The target is the nucleoside diphosphate kinase regulator from Alphaproteobacteria.

Target sequence: MRPAGVFPPIILTETDHDRLSGLAEAIADTLPDVYDYLATELDRAVVVGPDEIAPSIVTMNARVTFRDEVAGQERTVTLVYPQEADLAAGRVSVLTPIGAALIGVAEKQSITWYTRQGEAKTLTVLTVEHAMQEEALALSGE

Starting minibinder sequence: HHLQQQLKEVKRMTKDFPKFMKRSFKKMLKDLGKAAKKIQKKIKKFLKNGGGDEDAAADIRRSIKKYKYAIIASAELFAQDIDDFLQDVRNVLN

Modelled complex:
Amino acid sequence: MRPAGVFPPIILTETDHDRLSGLAEAIADTLPDVYDYLATELDRAVVVGPDEIAPSIVTMNARVTFRDEVAGQERTVTLVYPQEADLAAGRVSVLTPIGAALIGVAEKQSITWYTRQGEAKTLTVLTVEHAMQEEALALSGE
Amino acid sequence: HHLQQQLKEVKRMTKDFPKFMKRSFKKMLKDLGKAAKKIQKKIKKFLKNGGGDEDAAADIRRSIKKYKYAIIASAELFAQDIDDFLQDVRNVLN
């Protein structure tokens, strides 16, 4: 998880904020460290309408390409809710440390986060692709 | 010197990681068990009260859905712990 409250507030749509708040409550008893992080960030988040969020912001279901600065490699993941997770398909749950680090951050932003074992990691968001953009590409590409 | 320091660090990591995983798994099982007991108590109360309270029924359905999320999220956390450990080992060896 990222150190709570250290970085700029994350930016969320109203829908993502509502659903993430419900998810945080759902796991409060079973994953208290994840809950503590999410509750803190959700409380300080900047919440905007669906038409008011910049396309550069990582939202739920976005396809995110980032540079793993420790490994020196680019990775692409799709940020999803836990029931939709599929590690082999690159569908990463928002409740994982990396998923929680990505939500609500912007392209070109670098973030430092910690593994559950306490090791520091750094990533830089490169591109964010949203479902509407992905749908348009599928129609044009057949 | 450099190689010896790398080897010493990998030895420490391979000793510590299994202990971490064991503690994490035990805590997860305990916490999931508590959550399951809370759902059981809600069901018992709902049935004891005649089983007609739709608000209670809806709350039970929400609780079961939350429990499913918790199980899936826990599995993904452990998978990421393994990836993080492997990456840390690679970084030390570089």

Every structure and every effect on binding described here is a computed prediction, not a measurement.

What happens when the binder has tyrosine in place of Lys66, glutamate in place of Phe78 and isoleucine in place of Phe85? The variant scores far below the starting design, which stays the current lead. Originally, Lys66 rests against the target's Ala26, Phe78 grazes its Arg116, and Phe85 has no consistent partner on it. The variant cannot be placed reliably on the target, so contacts do not explain the loss. Removing the phenylalanines may disturb the binder's own core, but no single replacement can be blamed.

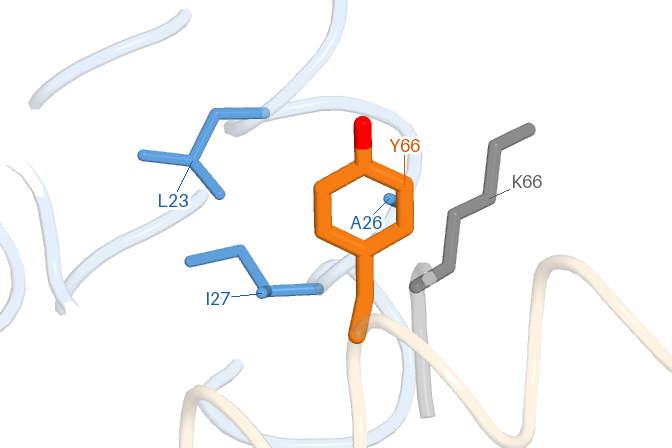
Tyrosine in place of Lys66 near target Leu23, Ala26 and Ile27, with the old side chain gray, the new one orange and target residues blue. Only one of the repeated predictions is pictured each time, with dashes for its possible hydrogen bonds; the text follows the consensus of the predictions, so the two can differ.

How does the binder fare with asparagine in place of Glu76? The modelled interaction gets much stronger, and this variant becomes the current lead. Glu76, on the second helix, lies against the target's Ala85 and Ser93. Asparagine instead meets target Pro82 and hydrogen-bonds to Ser93, while the binder's Ala73 loses its contact with Pro82. A neutral polar side chain probably suits this uncharged patch better than a carboxylate, which is costly to shield from water.

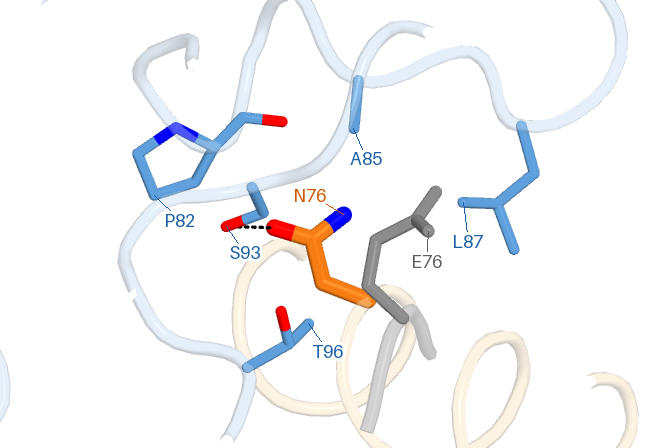
Asparagine in place of Glu76, with target Pro82, Ala85 and Ser93.

What does arginine in place of the binder's Phe17 do? Predicted affinity stays about the same, and the current lead is kept. From the first helix, Phe17 only brushes the target's Gln117. Arginine sits more fully against it, and the binder's Ser24 gains a hydrogen bond to target Arg116. These added contacts with a polar loop bring no evident benefit.

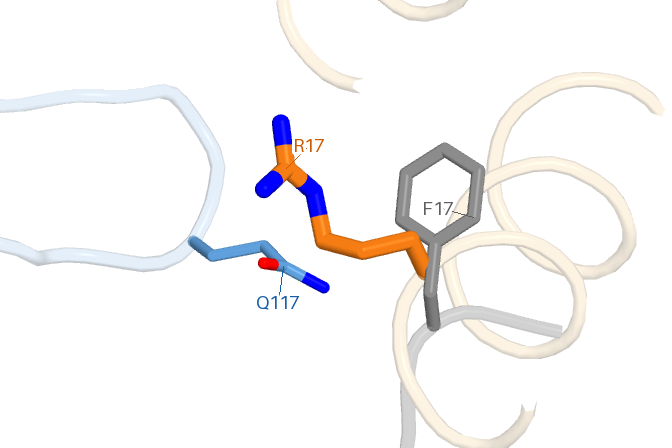
Arginine in place of Phe17, beside target Gln117.

What if the second helix takes asparagine in place of Lys66, leucine in place of Tyr69 and asparagine in place of Asp84? The combination is expected to enhance affinity, and all three replacements are carried forward. Binder positions 66 and 84 keep their respective target partners, Ala26 and Thr115. Where Tyr69 meets the target's Ala26 and Gln83, leucine reaches its Leu23, Ile27 and Pro82, a nonpolar cluster that plausibly suits a branched aliphatic side chain.

Elsewhere, the binder's Gln80 gains hydrogen bonds to target Thr96 and the Ile98 backbone, and the binder's Asp31 reaches target Pro32. Binder Asn76 gives up its Pro82 contact and its hydrogen bond to Ser93. The gain cannot be assigned to any one replacement.

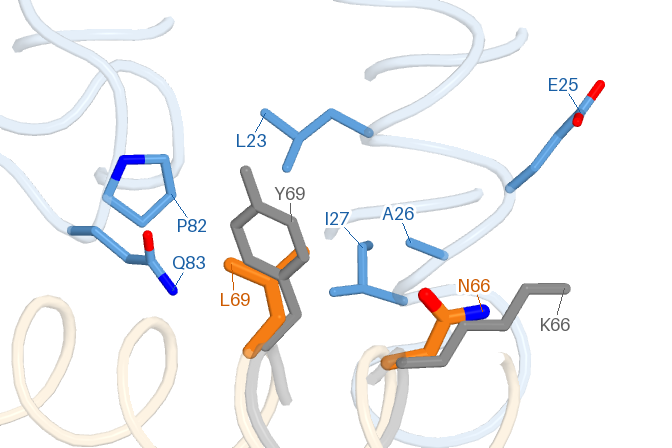
Leucine in place of Tyr69 and asparagine in place of Lys66, with target Leu23, Ala26, Ile27, Pro82 and Gln83.

How does glycine in place of the binder's Ala70 compare? It scores above the current lead and takes over that role. Alanine presses on the target's Thr30, whereas glycine only skims Ile27, Thr30 and Leu31. The binder's Ala35 now meets target Asp29 and Thr30, and its Tyr67 also reaches Thr30, although its Asp31 loses that contact. Glycine usually costs some helix stability, but removing the methyl group may let the neighboring residues settle closer to the target helix.

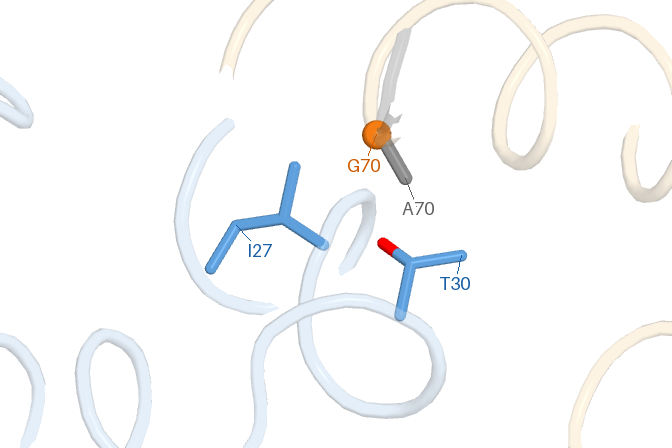
Glycine in place of Ala70, opposite target Ile27 and Thr30.

What follows from proline in place of the binder's Asp81? The modelled interaction becomes much weaker, so aspartate stays. Asp81 forms a salt bridge with the target's Arg116, while proline finds no lasting partner. The binder also loses Leu77's contact with Arg116, Gln80's hydrogen bond to the target backbone at Ile98 and Asn84's contact with target Thr115, and its Asp31 ends up near the like-charged target Asp33. Proline cannot donate a backbone hydrogen bond, so it probably distorts the second helix as well as removing the charge pair.

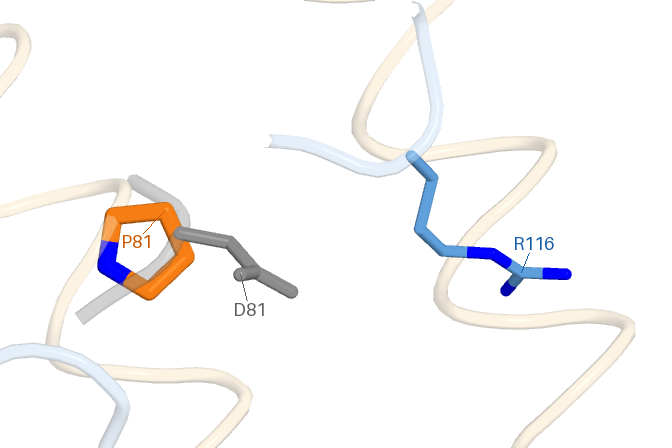
Proline in place of Asp81, beside target Arg116.

What is the effect of histidine in place of the binder's Asn76? The variant scores about level with the current lead and is not adopted. In that lead, asparagine hydrogen-bonds to the backbone of target Pro82 and touches Ser93; histidine leans on target Ala85 instead. This suggests that the earlier gain here owes more to removing glutamate than to any particular hydrogen bond.

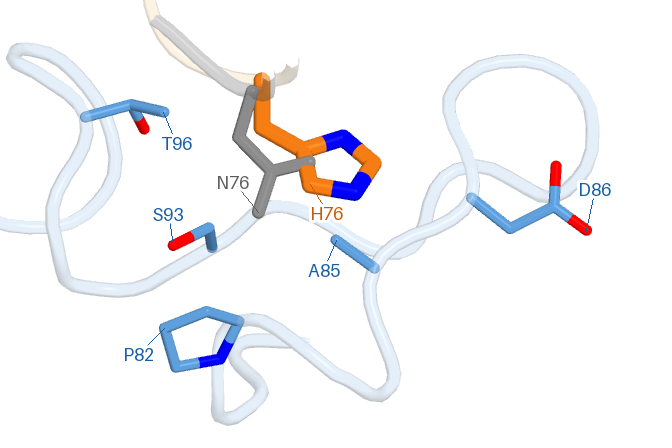
Histidine in place of Asn76, with target Pro82, Ala85 and Ser93.

What does a charge reversal do, with arginine in place of the binder's Asp88? Little change in affinity is expected, and Asp88 remains. Late in the second helix, aspartate forms a salt bridge with the target's Lys121. Arginine pairs with target Glu119 instead, while the binder's Phe17 slips off target Gln117. The target offers both charges here, so one bridge apparently substitutes for the other.

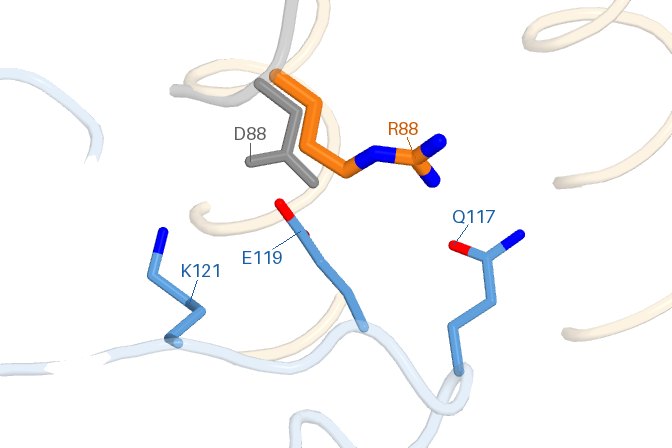
Arginine in place of Asp88, with target Gln117, Glu119 and Lys121.

On the binder's first helix, what about asparagine in place of Asp31? The modelled interaction is essentially unchanged, and the current lead stands. Aspartate touches the target's Pro32; asparagine touches both Pro32 and Thr30, but the binder's Ala35 loses its own contact with Thr30. The negative charge seems dispensable here.

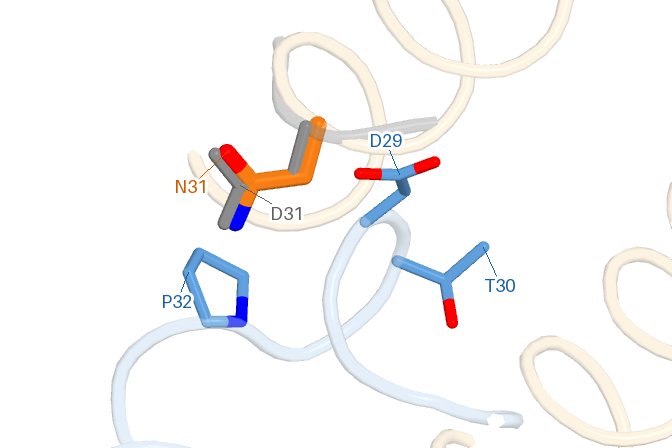
Asparagine in place of Asp31, with target Asp29, Thr30 and Pro32.

Where does tyrosine in place of the binder's Asn66 rank? It scores alongside the current lead, which keeps asparagine. Both side chains rest on the target's Ala26, and the ring finds no further partner. Since tyrosine is tolerated here, the first variant's loss more likely involves positions 78 or 85, though the surrounding sequence has since changed.

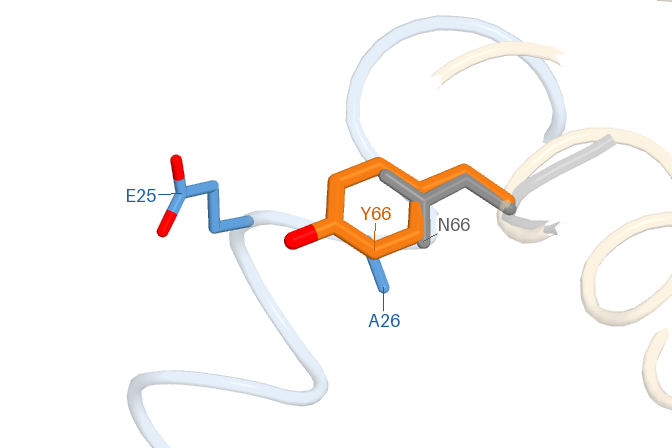
Tyrosine in place of Asn66, near target Glu25 and Ala26.

How does the binder respond to tryptophan in place of Asp31? Computed affinity holds roughly steady, and the replacement is set aside. The large ring keeps aspartate's contact with target Pro32 and adds Thr30, but the binder's Ala35 and Tyr67 both lose touch with that threonine. The bulk appears to trade existing packing for its own.

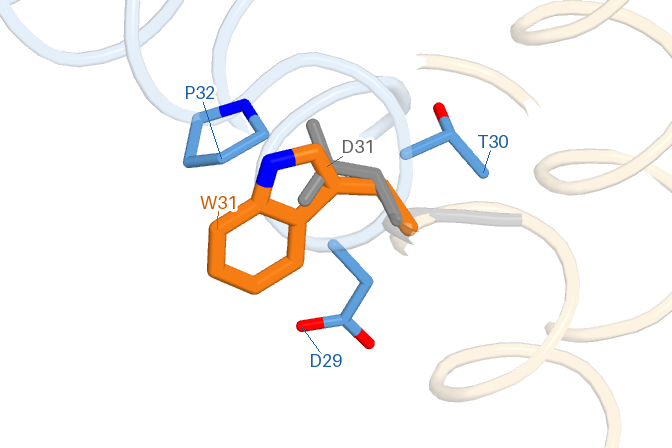
Tryptophan in place of Asp31, with target Asp29, Thr30 and Pro32.

And what of threonine in place of the binder's Asp31? This variant scores close to the current lead, so aspartate is retained. The small, branched side chain adds target Thr30 to the Pro32 contact, again at the expense of the binder's Ala35. Position 31 seems to tolerate a range of sizes, with or without its charge.

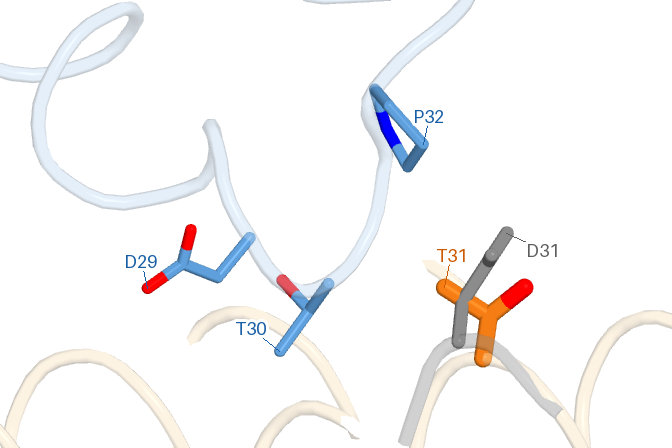
Threonine in place of Asp31, with target Asp29, Thr30 and Pro32.

What comes of phenylalanine in place of the binder's Tyr67? Predicted binding is much the same, and tyrosine stays. Either ring lies against the target's Thr30, which suggests that the tyrosine hydroxyl contributes little to this contact.

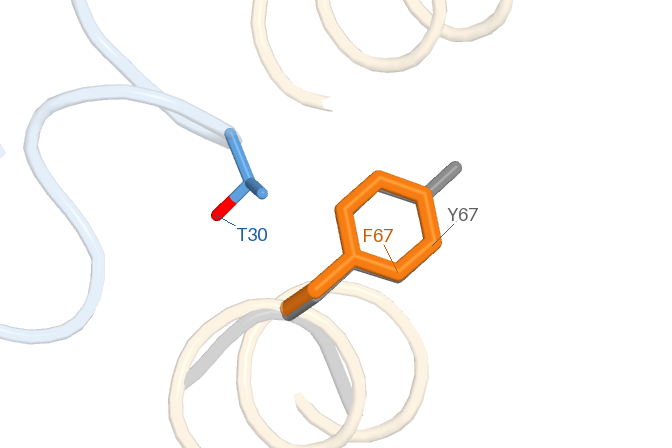
Phenylalanine in place of Tyr67, beside target Thr30.

What happens with aspartate in place of the binder's Gly70? It is expected to reduce affinity sharply, and glycine is kept. Where glycine just skims the target, aspartate presses on Thr30 and hydrogen-bonds to it, and the binder's Asn76 regains its hydrogen bond to target Ser93. However, the binder's first helix loses Lys27's salt bridge to target Asp33, Asp31's contact with target Pro32 and Ala35's with target Asp29. A charged side chain in this tight space probably pries that helix away, outweighing the new bonds.

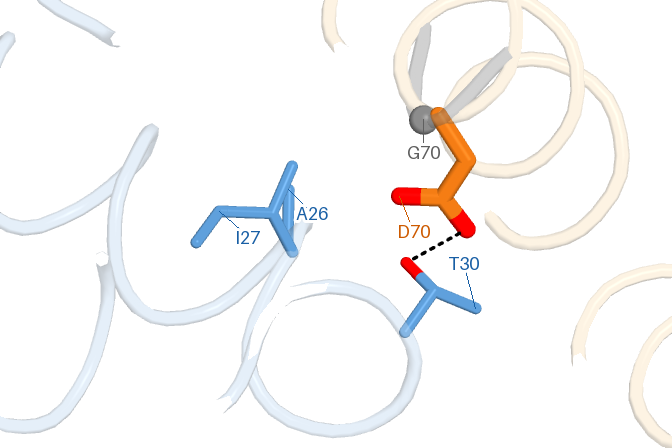
Aspartate in place of Gly70, opposite target Ala26, Ile27 and Thr30.

How does serine in place of the binder's Ala73 perform? The modelled interaction is about as strong as before, and the current lead is unchanged. Alanine sits against the target's Pro82, while serine makes only glancing contact with Ile27, Leu31, Pro82 and Leu95. The small hydroxyl seems to fit, but these nonpolar side chains offer it no hydrogen-bond partner.

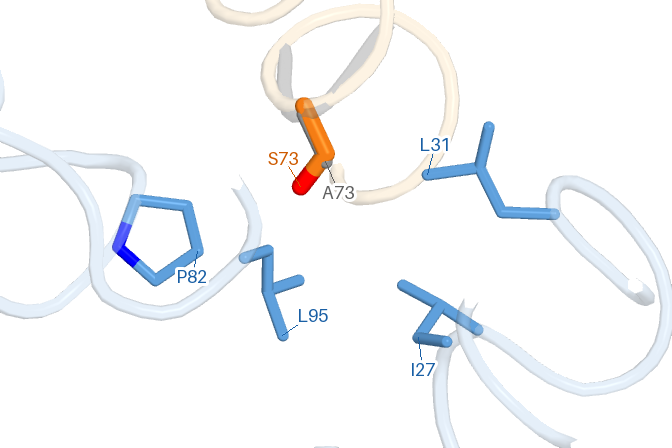
Serine in place of Ala73, among target Ile27, Leu31, Pro82 and Leu95.

What does phenylalanine in place of the binder's Asn84 do? The variant scores on a par with the current lead and is not carried forward. Asparagine touches the target's Thr115; the ring spreads across Pro97, Ile98, Trp113 and Thr115, while the binder's Phe17 loses target Gln117. An aromatic group looks well matched to this largely hydrophobic patch, and the contacts do not clearly explain the lack of gain.

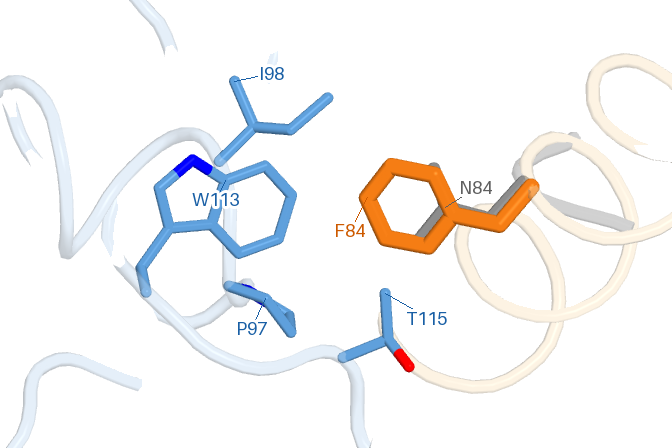
Phenylalanine in place of Asn84, with target Pro97, Ile98, Trp113 and Thr115.

What about glutamine in place of the binder's Asn94? Expected affinity hardly moves, and asparagine remains. Neither amide makes a lasting contact with the target from this loop position at the end of the chain. The binder's Phe17 again parts from target Gln117, at no apparent cost.

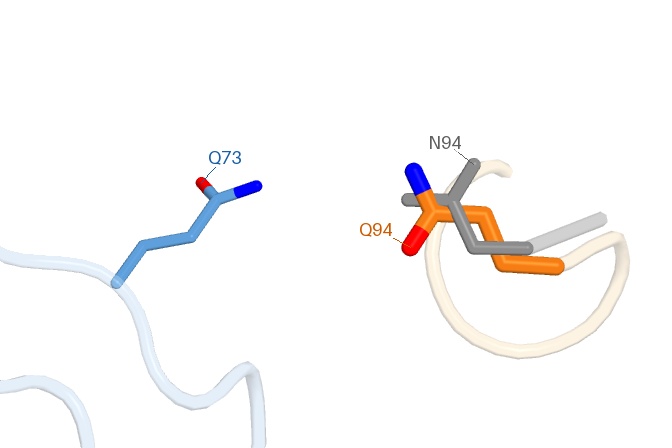
Glutamine in place of Asn94, shown with target Gln73.

How does the binder fare with alanine in place of Gly70, glutamate in place of Gln80 and serine in place of Asp88? The modelled interaction gets weaker, and none of these replacements is kept. Glu80 preserves glutamine's packing and its hydrogen bonds to target Thr96 and the Ile98 backbone. Ser88 exchanges the salt bridge with target Lys121 for a hydrogen bond to Glu119.

Ala70 again presses on target Thr30, as does the binder's Asp31, while binder Lys27 loses target Asp33 and binder Ala35 loses target Asp29 and Thr30. This largely reverses the shift seen with glycine alone, making alanine a likely contributor, though the other replacements may share the cost.

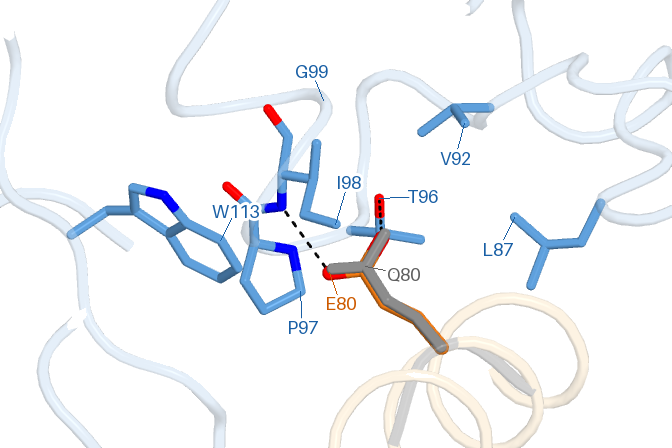
Glutamate in place of Gln80, with target Thr96, Pro97, Ile98 and Trp113.

The best design overall has asparagine in place of Lys66, Glu76 and Asp84, leucine in place of Tyr69 and glycine in place of Ala70. It scores far above the starting design, and its interface is predicted with confidence.

Final sequence: HHLQQQLKEVKRMTKDFPKFMKRSFKKMLKDLGKAAKKIQKKIKKFLKNGGGDEDAAADIRRSIKNYKLGIIASANLFAQDIDNFLQDVRNVLN

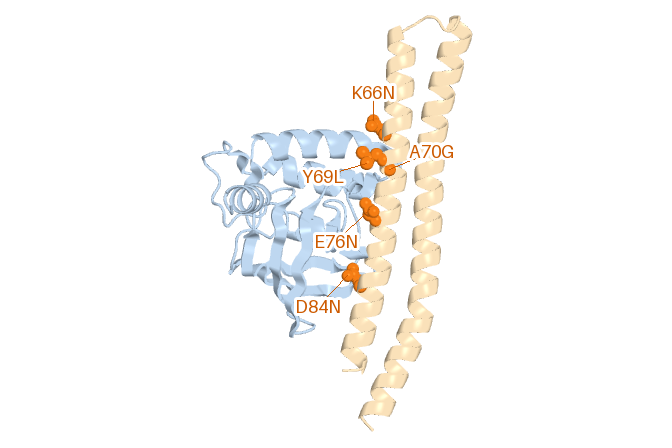
The whole final complex, with the target pale blue, the binder pale orange and the side chains that differ from the start as orange spheres.

Against this target, the predictions favor a binder whose second helix carries most of the interface. The clearest preferences are a neutral polar side chain at position 76, either asparagine or histidine, and glycine at position 70, opposite the target's Thr30. Glycine appears to let the binder's first helix approach, with Ala35 against target Asp29 and Thr30, and Lys27 paired with target Asp33. The favored design also sets Leu69 against target Ile27 and Pro82, hydrogen-bonds Gln80 to target Thr96 and the Ile98 backbone, and pairs Asp81 with target Arg116, although the separate worth of these contacts is not established.

The predictions argue against glutamate at binder position 76, alanine and especially aspartate at 70, and proline at 81, and they suggest caution in replacing Phe78 and Phe85 together. Binder positions 17, 31, 66, 67, 73, 84, 88 and 94 accept the single replacements tried without clear gain. A close fit and an unbroken helix appear to count for more in the modelled interaction than simply adding contacts.